Client: The target is an Imm33-like domain-containing protein, with this sequence: MQEFIEEQKLLCEEFDSAYIKVNADDEVAIAVQTLDREPIVGIRKKVEAGSKVAWYIYGGELDEGEENLFEIVTITQLLEIFPDVMPYLALEEGFRFMIDQDDYEDVWKADS

The starting nanobody is: EVQLVESGGGLVQAGGSLRLSCVASGISIEGHQLAWYRQPPGNERDWVATIRLEKKLYADSVKGRFTVSRDNAKNTLYLQMNSLEPEDTATYYCWDLDAEIWGQGTLVTVSS

This is the structural model for those sequences.
Amino acid sequence: MQEFIEEQKLLCEEFDSAYIKVNADDEVAIAVQTLDREPIVGIRKKVEAGSKVAWYIYGGELDEGEENLFEIVTITQLLEIFPDVMPYLALEEGFRFMIDQDDYEDVWKADS
Amino acid sequence: EVQLVESGGGLVQAGGSLRLSCVASGISIEGHQLAWYRQPPGNERDWVATIRLEKKLYADSVKGRFTVSRDNAKNTLYLQMNSLEPEDTATYYCWDLDAEIWGQGTLVTVSS
């Protein structure tokens, strides 16, 4: 956790995002079965009333119906599953990222 | 009103080619992640191709035969489909991931 804080702040500064602290008990939605696909995509959505989940993380592109592959995990669990996404998780609502194993990185905020 | 409108579908013999267009209005597509999906008769919508900036991704079933592109000045997404097979018969939809909007679809029928 502590090893990502500086990188998270630097990314937020680089992409003009507010810094949203990432806590170990925070939850993300992740489609673990898709993580062998590239690129890895993350989307930070608005948190709706009654939900704790903002980030949705998956590999490649999803076919219709594959949204049921998302599982809710804590940040602690995410560190064991796929730590490569940790630097991006402090980006504010509306941000998206796309990364792959060839050092590809694309970060942007969706149009409002 | 934000809209995506596909065109260019039709009947074509196996081995033929078609180019689909998806014209956006009410938003600019520049900088958006855009995709083509297709829905074969009686089936779910399957992913076909994605474009973000210069990054292009293809489903294995169309790789080498289909090319996705965009023209920001015309606010248009394209899908060039070569070496068409009967299995490519479907309604083709464009999807704007950033705007979270679907087009209405254009039917492609490939006869043997």

Consultant: Every structure and every effect on binding here comes from a prediction model's assessment of the interface, not from measurement.

Client: Numbering sequentially along each chain, what does R52K in the binder's CDR2 do?

Consultant: It ranks lower than the starting design. Lysine keeps the positive charge but lacks arginine's flat guanidinium group. Neither design is placed reliably on the target, so contacts cannot explain the difference. The template, meaning the best design so far, remains the starting sequence.

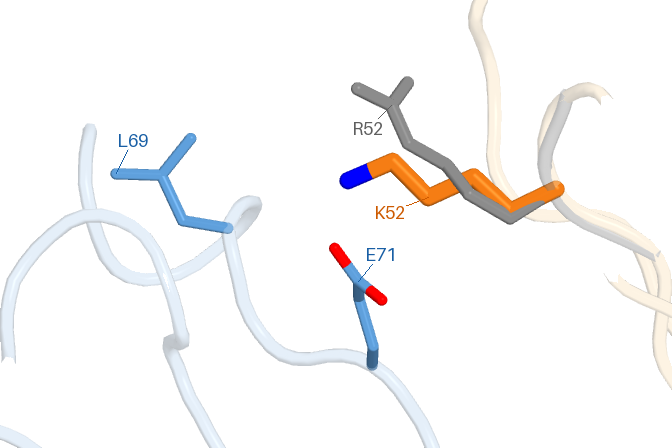
R52K near target L69 and E71, with the old binder overlaid on the new pose; the old side chain is gray, the new one orange and target residues blue. The close-ups each come from a single predicted structure, whose polar contacts are dashed; the description keeps to bonds found in a majority of the models.

Client: What about R52L at the same position?

Consultant: That is also disfavored by the calculation. Leucine replaces the charge with a shorter hydrocarbon side chain, and the binding arrangement stays uncertain. The template keeps R52.

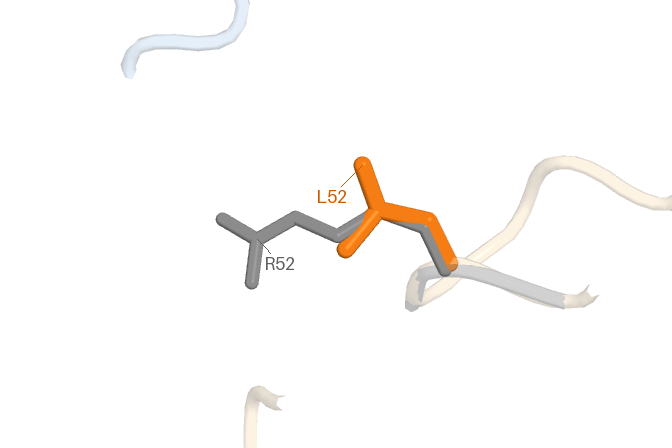
R52L, with the old binder overlaid on the new pose and no target residue close enough to draw.

Client: How does L97D in CDR3 fare?

Consultant: It ranks about level with the template. The model does now settle on a pose, in which binder D97 makes a backbone hydrogen bond and a salt bridge to target R96. An acid suits that arginine, but the plausible pairing brings no clear advantage, and the swap is not kept.

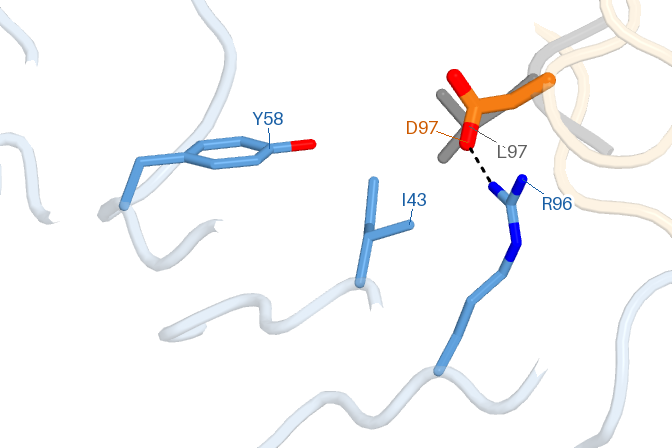
L97D beside target I43, Y58 and R96.

Client: And L57E in CDR2 together with D98E in CDR3?

Consultant: The pair comes out behind in the prediction. One swap turns a hydrophobic residue into an acid, and the other lengthens an existing acid. With no dependable pose and neither swap made alone, the cause stays open. Both are dropped.

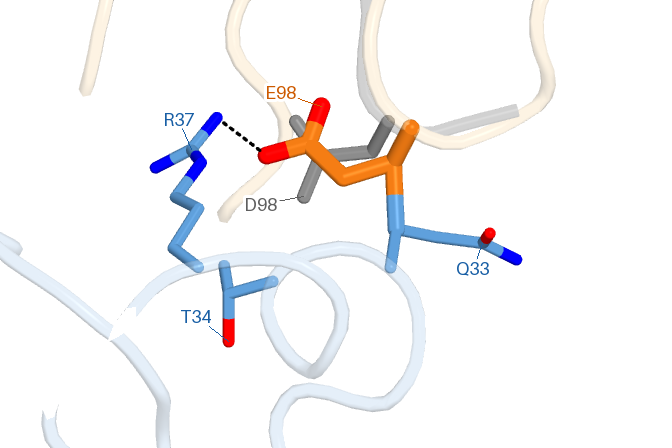
D98E near target Q33, T34 and R37, with the old binder overlaid on the new pose.

Client: What happens with L97E?

Consultant: The ranking is essentially unchanged. This variant has a defined pose, with binder E97 resting against target I43 and making a backbone hydrogen bond to target R96. The longer acid lacks aspartate's salt bridge, yet fares similarly. The template stays as it is.

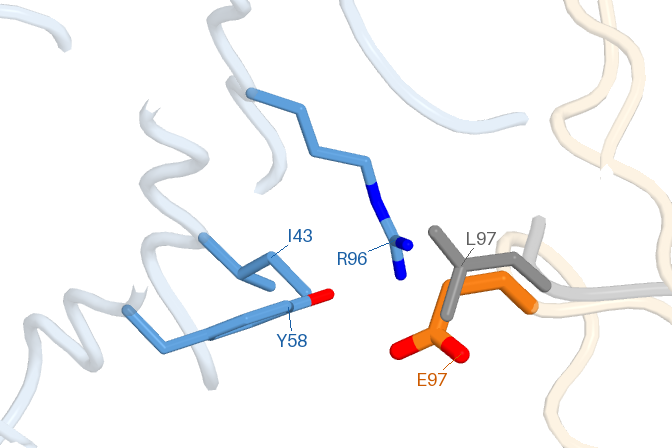
L97E beside target I43, Y58 and R96.

Client: Suppose K55N in CDR2 is combined with D98V.

Consultant: That is a predicted loss, so neither is adopted. Each swap removes a charge, but there is no trustworthy placement before or after to show whether either charge matters.

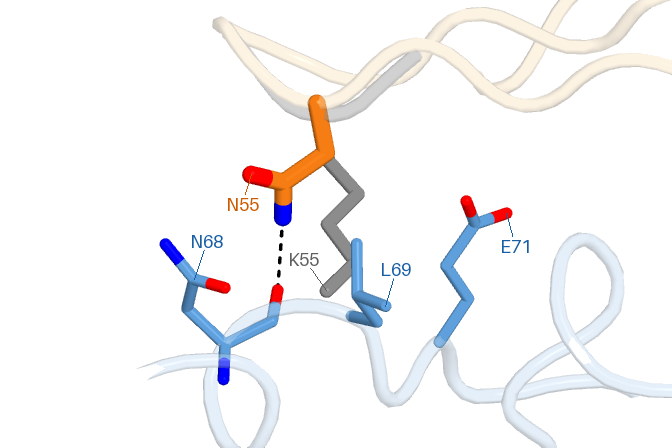
K55N near target N68, L69 and E71, with the old binder overlaid on the new pose.

Client: What about E54D in CDR2 with L97N?

Consultant: This variant ranks higher, and both swaps enter the template. Where the starting design has no settled pose, binder N97 now hydrogen-bonds to target R96 through both backbone and side chain, as a neutral amide can. Binder D54 makes no consistent target contact. That points toward N97, though a double swap cannot establish the credit.

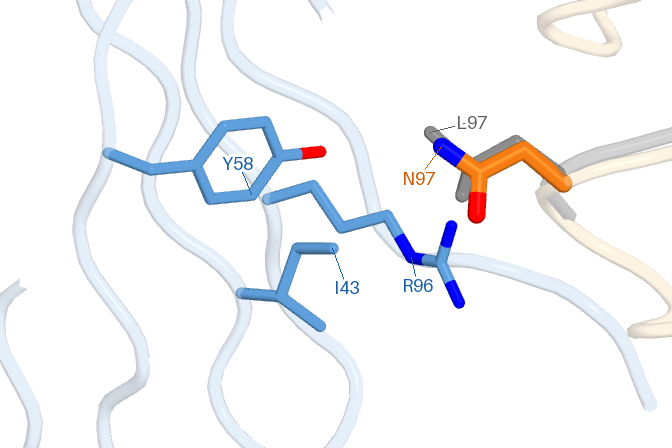
L97N beside target I43, Y58 and R96.

Client: On that template, what does D98G do?

Consultant: It is predicted to weaken binding greatly. In the template, binder D98 hydrogen-bonds to target W108 and lies against target A110. With glycine, the model can no longer place the binder reliably. Losing those contacts, and perhaps loosening CDR3, could account for it. D98 stays.

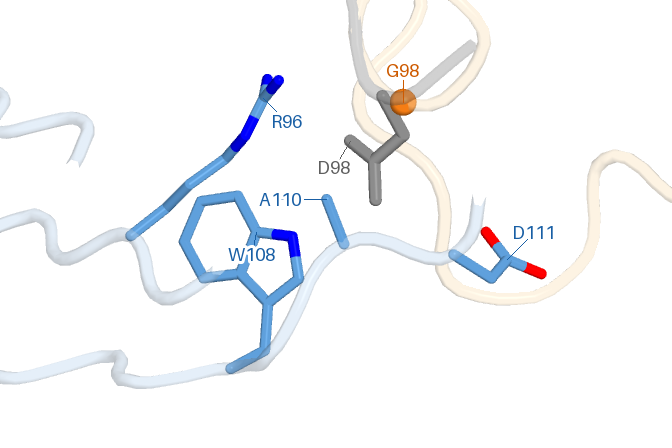
D98G overlaid on the earlier design's pose, with target R96, W108, A110 and D111.

Client: And N97L, restoring leucine while keeping D54?

Consultant: It ranks lower. Leucine retains the backbone hydrogen bond to target R96 but cannot make the side-chain one. This isolates binder position 97: asparagine itself contributes, possibly through that polar contact, and it remains in the template.

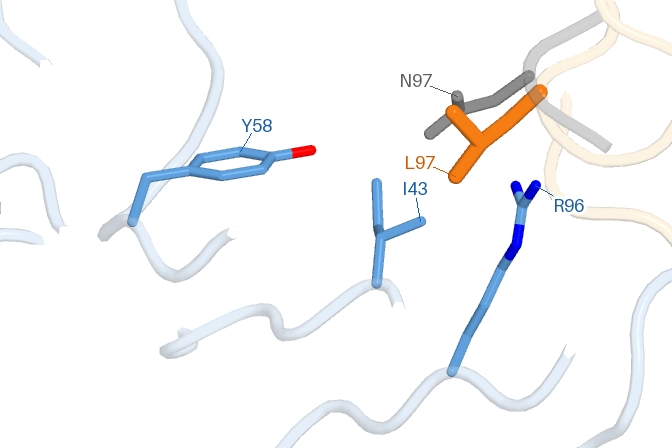
N97L beside target I43, Y58 and R96.

Client: How does Q33Y in the binder's CDR1 compare?

Consultant: It comes out ahead in the prediction and is carried forward. Glutamine hydrogen-bonds to target E61 and sits against target M98. Tyrosine keeps both interactions, adds a hydrogen bond to target Y58, and also presses against target E61 and W108. A broad ring tipped with a hydroxyl seems well suited to this partly hydrophobic, partly polar patch.

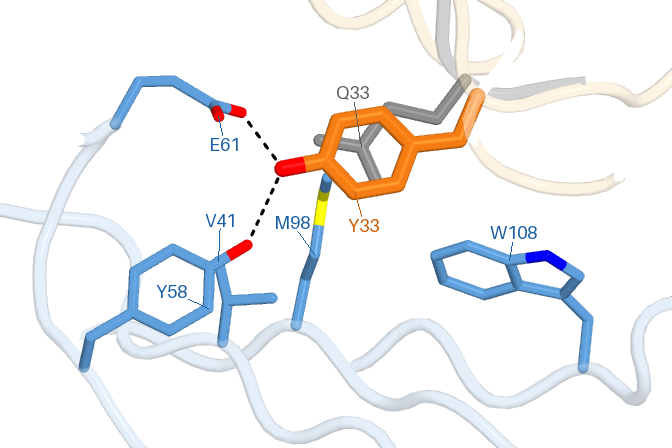
Q33Y among target V41, Y58, E61, M98 and W108.

Client: What is the effect of K55L?

Consultant: It is a predicted gain and joins the template. Binder K55 lies against target P39 and Y104 and forms a salt bridge with target D100, whereas leucine only grazes target P39, M98 and Y104. The contacts therefore don't explain the gain. One possibility is that holding a charge beside this largely hydrophobic surface costs more than the salt bridge returns.

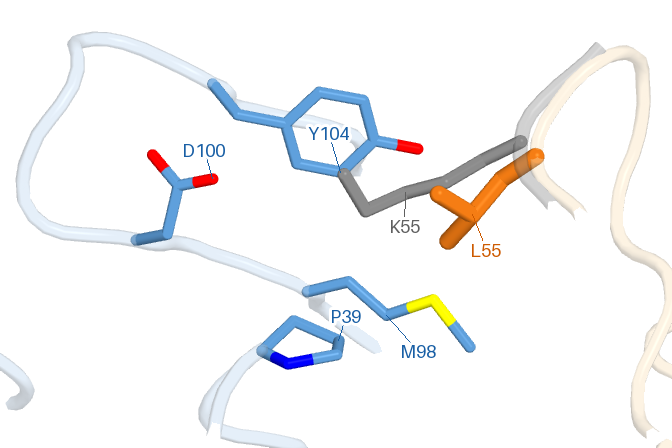
K55L near target P39, M98, D100 and Y104.

Client: And H32R in CDR1?

Consultant: The calculation favors it, so the template takes R32. Histidine's hydrogen bond to target D111 becomes a salt bridge, as expected of a longer, reliably positive side chain. Elsewhere, salt bridges appear between binder R45 and target E64, and between binder D98 and target R96. Binder D98 also no longer sits close to the like charge of target D111. The benefit may thus reflect better charge matching across the interface.

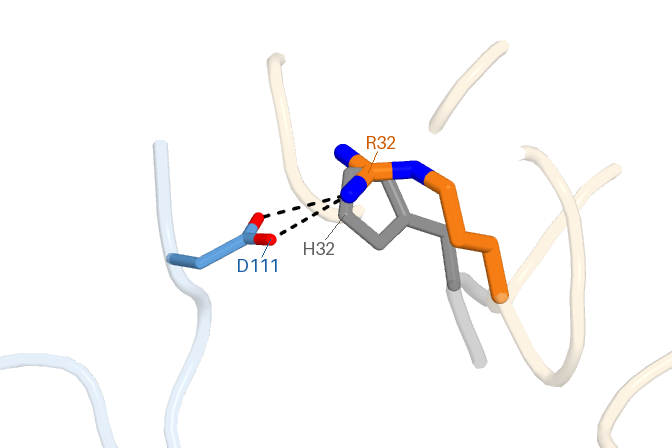
H32R beside target D111.

Client: What does N97L do in this newer template?

Consultant: Here it ranks far lower. Leucine nestles against target I43 but gives up the backbone hydrogen bond to target R96. Binder Y33 loses its hydrogen bond to target Y58, and binder R45 its salt bridge to target E64. Binder E44 trades a hydrogen bond to the backbone of target G65 for packing against target E64. Asparagine shows only its backbone bond in this template, so its value may lie in how it seats the loop and the wider interface. N97 is retained.

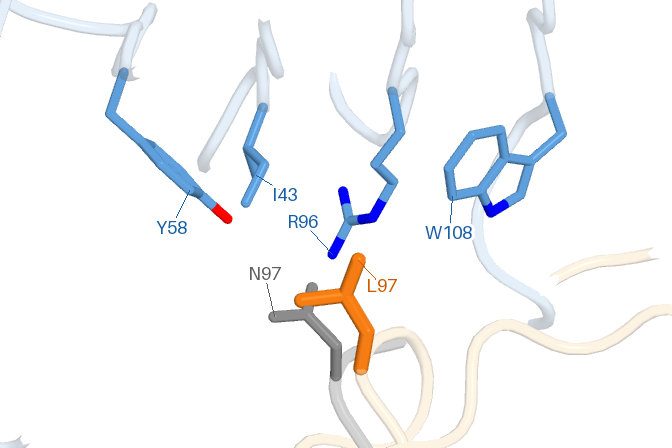
N97L among target I43, Y58, R96 and W108.

Client: What about R32K?

Consultant: It comes out about even, and the template keeps arginine. Lysine only brushes target D111, so the salt bridge itself appears dispensable. A positive charge near that acid may be enough.

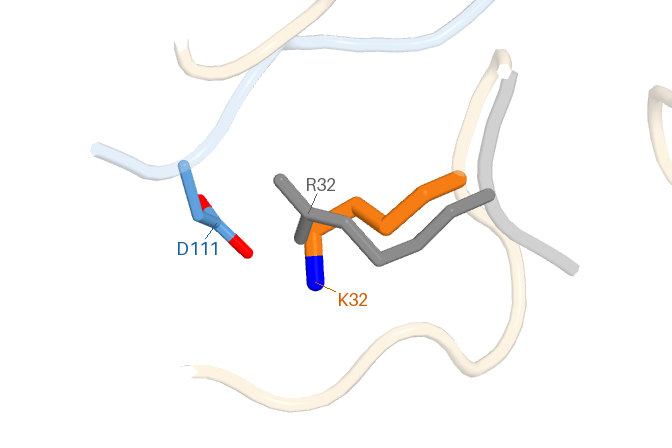
R32K beside target D111.

Client: And R32L?

Consultant: That swap is predicted to weaken binding and is set aside. The salt bridge to target D111 disappears, and leucine finds no lasting contact. The backbone hydrogen bond to target R96 also shifts from binder N97 to D98. Since lysine matches arginine while leucine and the mostly neutral histidine trail it, positive charge is the likely preference here.

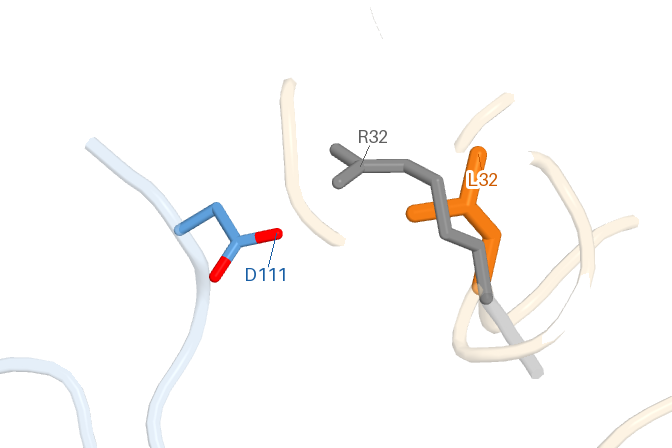
R32L beside target D111.

Client: How do Y33F and R52W fare together?

Consultant: They give a large predicted loss, and neither is kept. The binder no longer has a well-defined placement. Phenylalanine lacks the hydroxyl with which binder Y33 can hydrogen-bond to target Y58 and E61. Binder R52 lies across target M98 and W108 while forming a salt bridge with target D106; tryptophan is bulkier and cannot supply that charge. Either swap, or both, could be responsible.

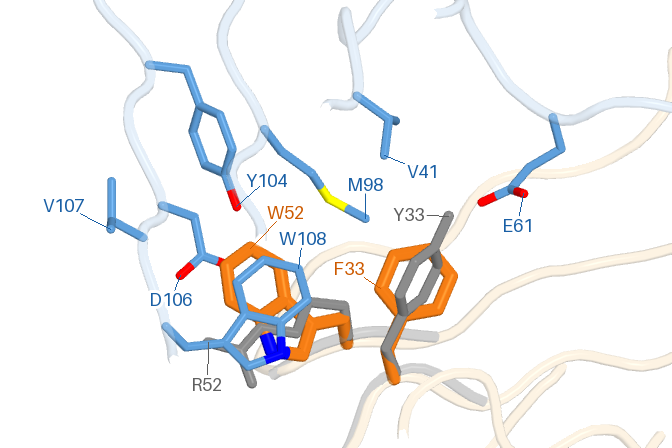
Y33F and R52W overlaid on the earlier design's pose, with target V41, E61, M98, Y104, D106, V107 and W108.

Client: What does L53Y in CDR2 do?

Consultant: It falls far behind in the prediction, so L53 stays. Both leucine and tyrosine make only glancing contact with target D106, which leaves the drop unexplained. The larger ring might disturb the loop next to binder R52, but that is conjecture.

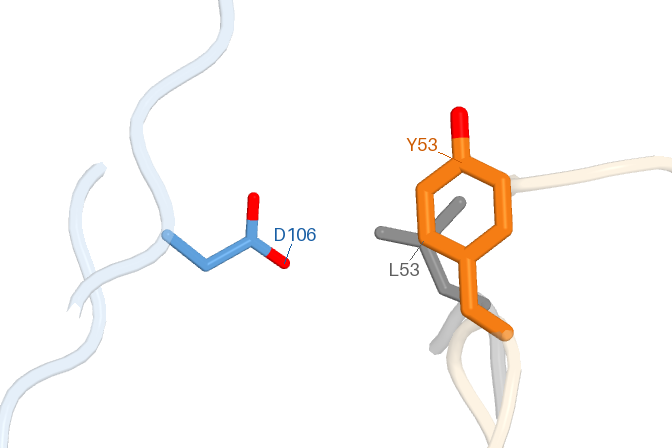
L53Y beside target D106.

Client: Which design is best overall?

Consultant: The template carrying H32R, Q33Y, E54D, K55L and L97N ranks far higher than the start and has a confidently predicted interface. Its sequence is: EVQLVESGGGLVQAGGSLRLSCVASGISIEGRYLAWYRQPPGNERDWVATIRLDLKLYADSVKGRFTVSRDNAKNTLYLQMNSLEPEDTATYYCWDNDAEIWGQGTLVTVSS

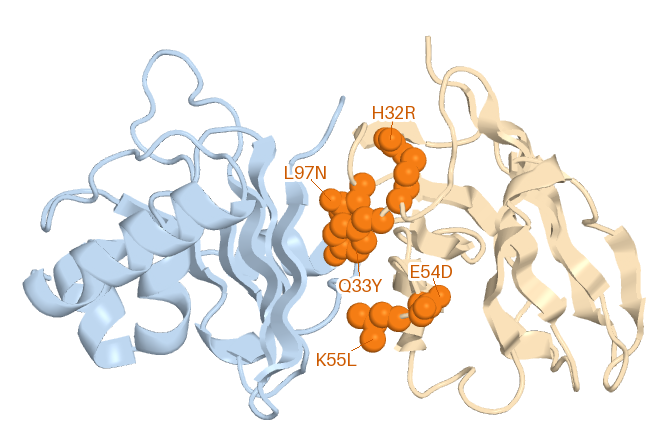
The whole final complex, with the target pale blue, the binder pale orange and side chains that differ from the start as orange spheres.

Client: So what does this target want from a binder?

Consultant: The predictions favor packing on target M98 and W108 with side chains that also satisfy nearby polar groups. Binder Y33 does this while hydrogen-bonding to target Y58 and E61, and binder R52 while pairing with target D106. They also favor a positive residue at binder position 32, facing target D111, and leucine over lysine at 55. In CDR3, they favor asparagine at 97 beside target R96, and aspartate at 98, which reaches target R96, W108 and A110. Binder D54 has no demonstrated role.

Other modelled contacts are untested individually. Binder framework residues Y37, E44, R45 and W47, with T50 in CDR2, engage the target stretch from E61 to G65, although binder D46 sits near the like charge of target D63. Binder L57 rests on target P39, and binder E100 pairs with target K45.

The predictions argue against leucine at binder positions 32 and 97, glycine at 98, tyrosine at 53, and Y33F combined with R52W. Lysine and leucine at 52 are disfavored too, at least in the starting design. Overall, they favor a binder that covers the target's methionine and tryptophan and matches the charges around them.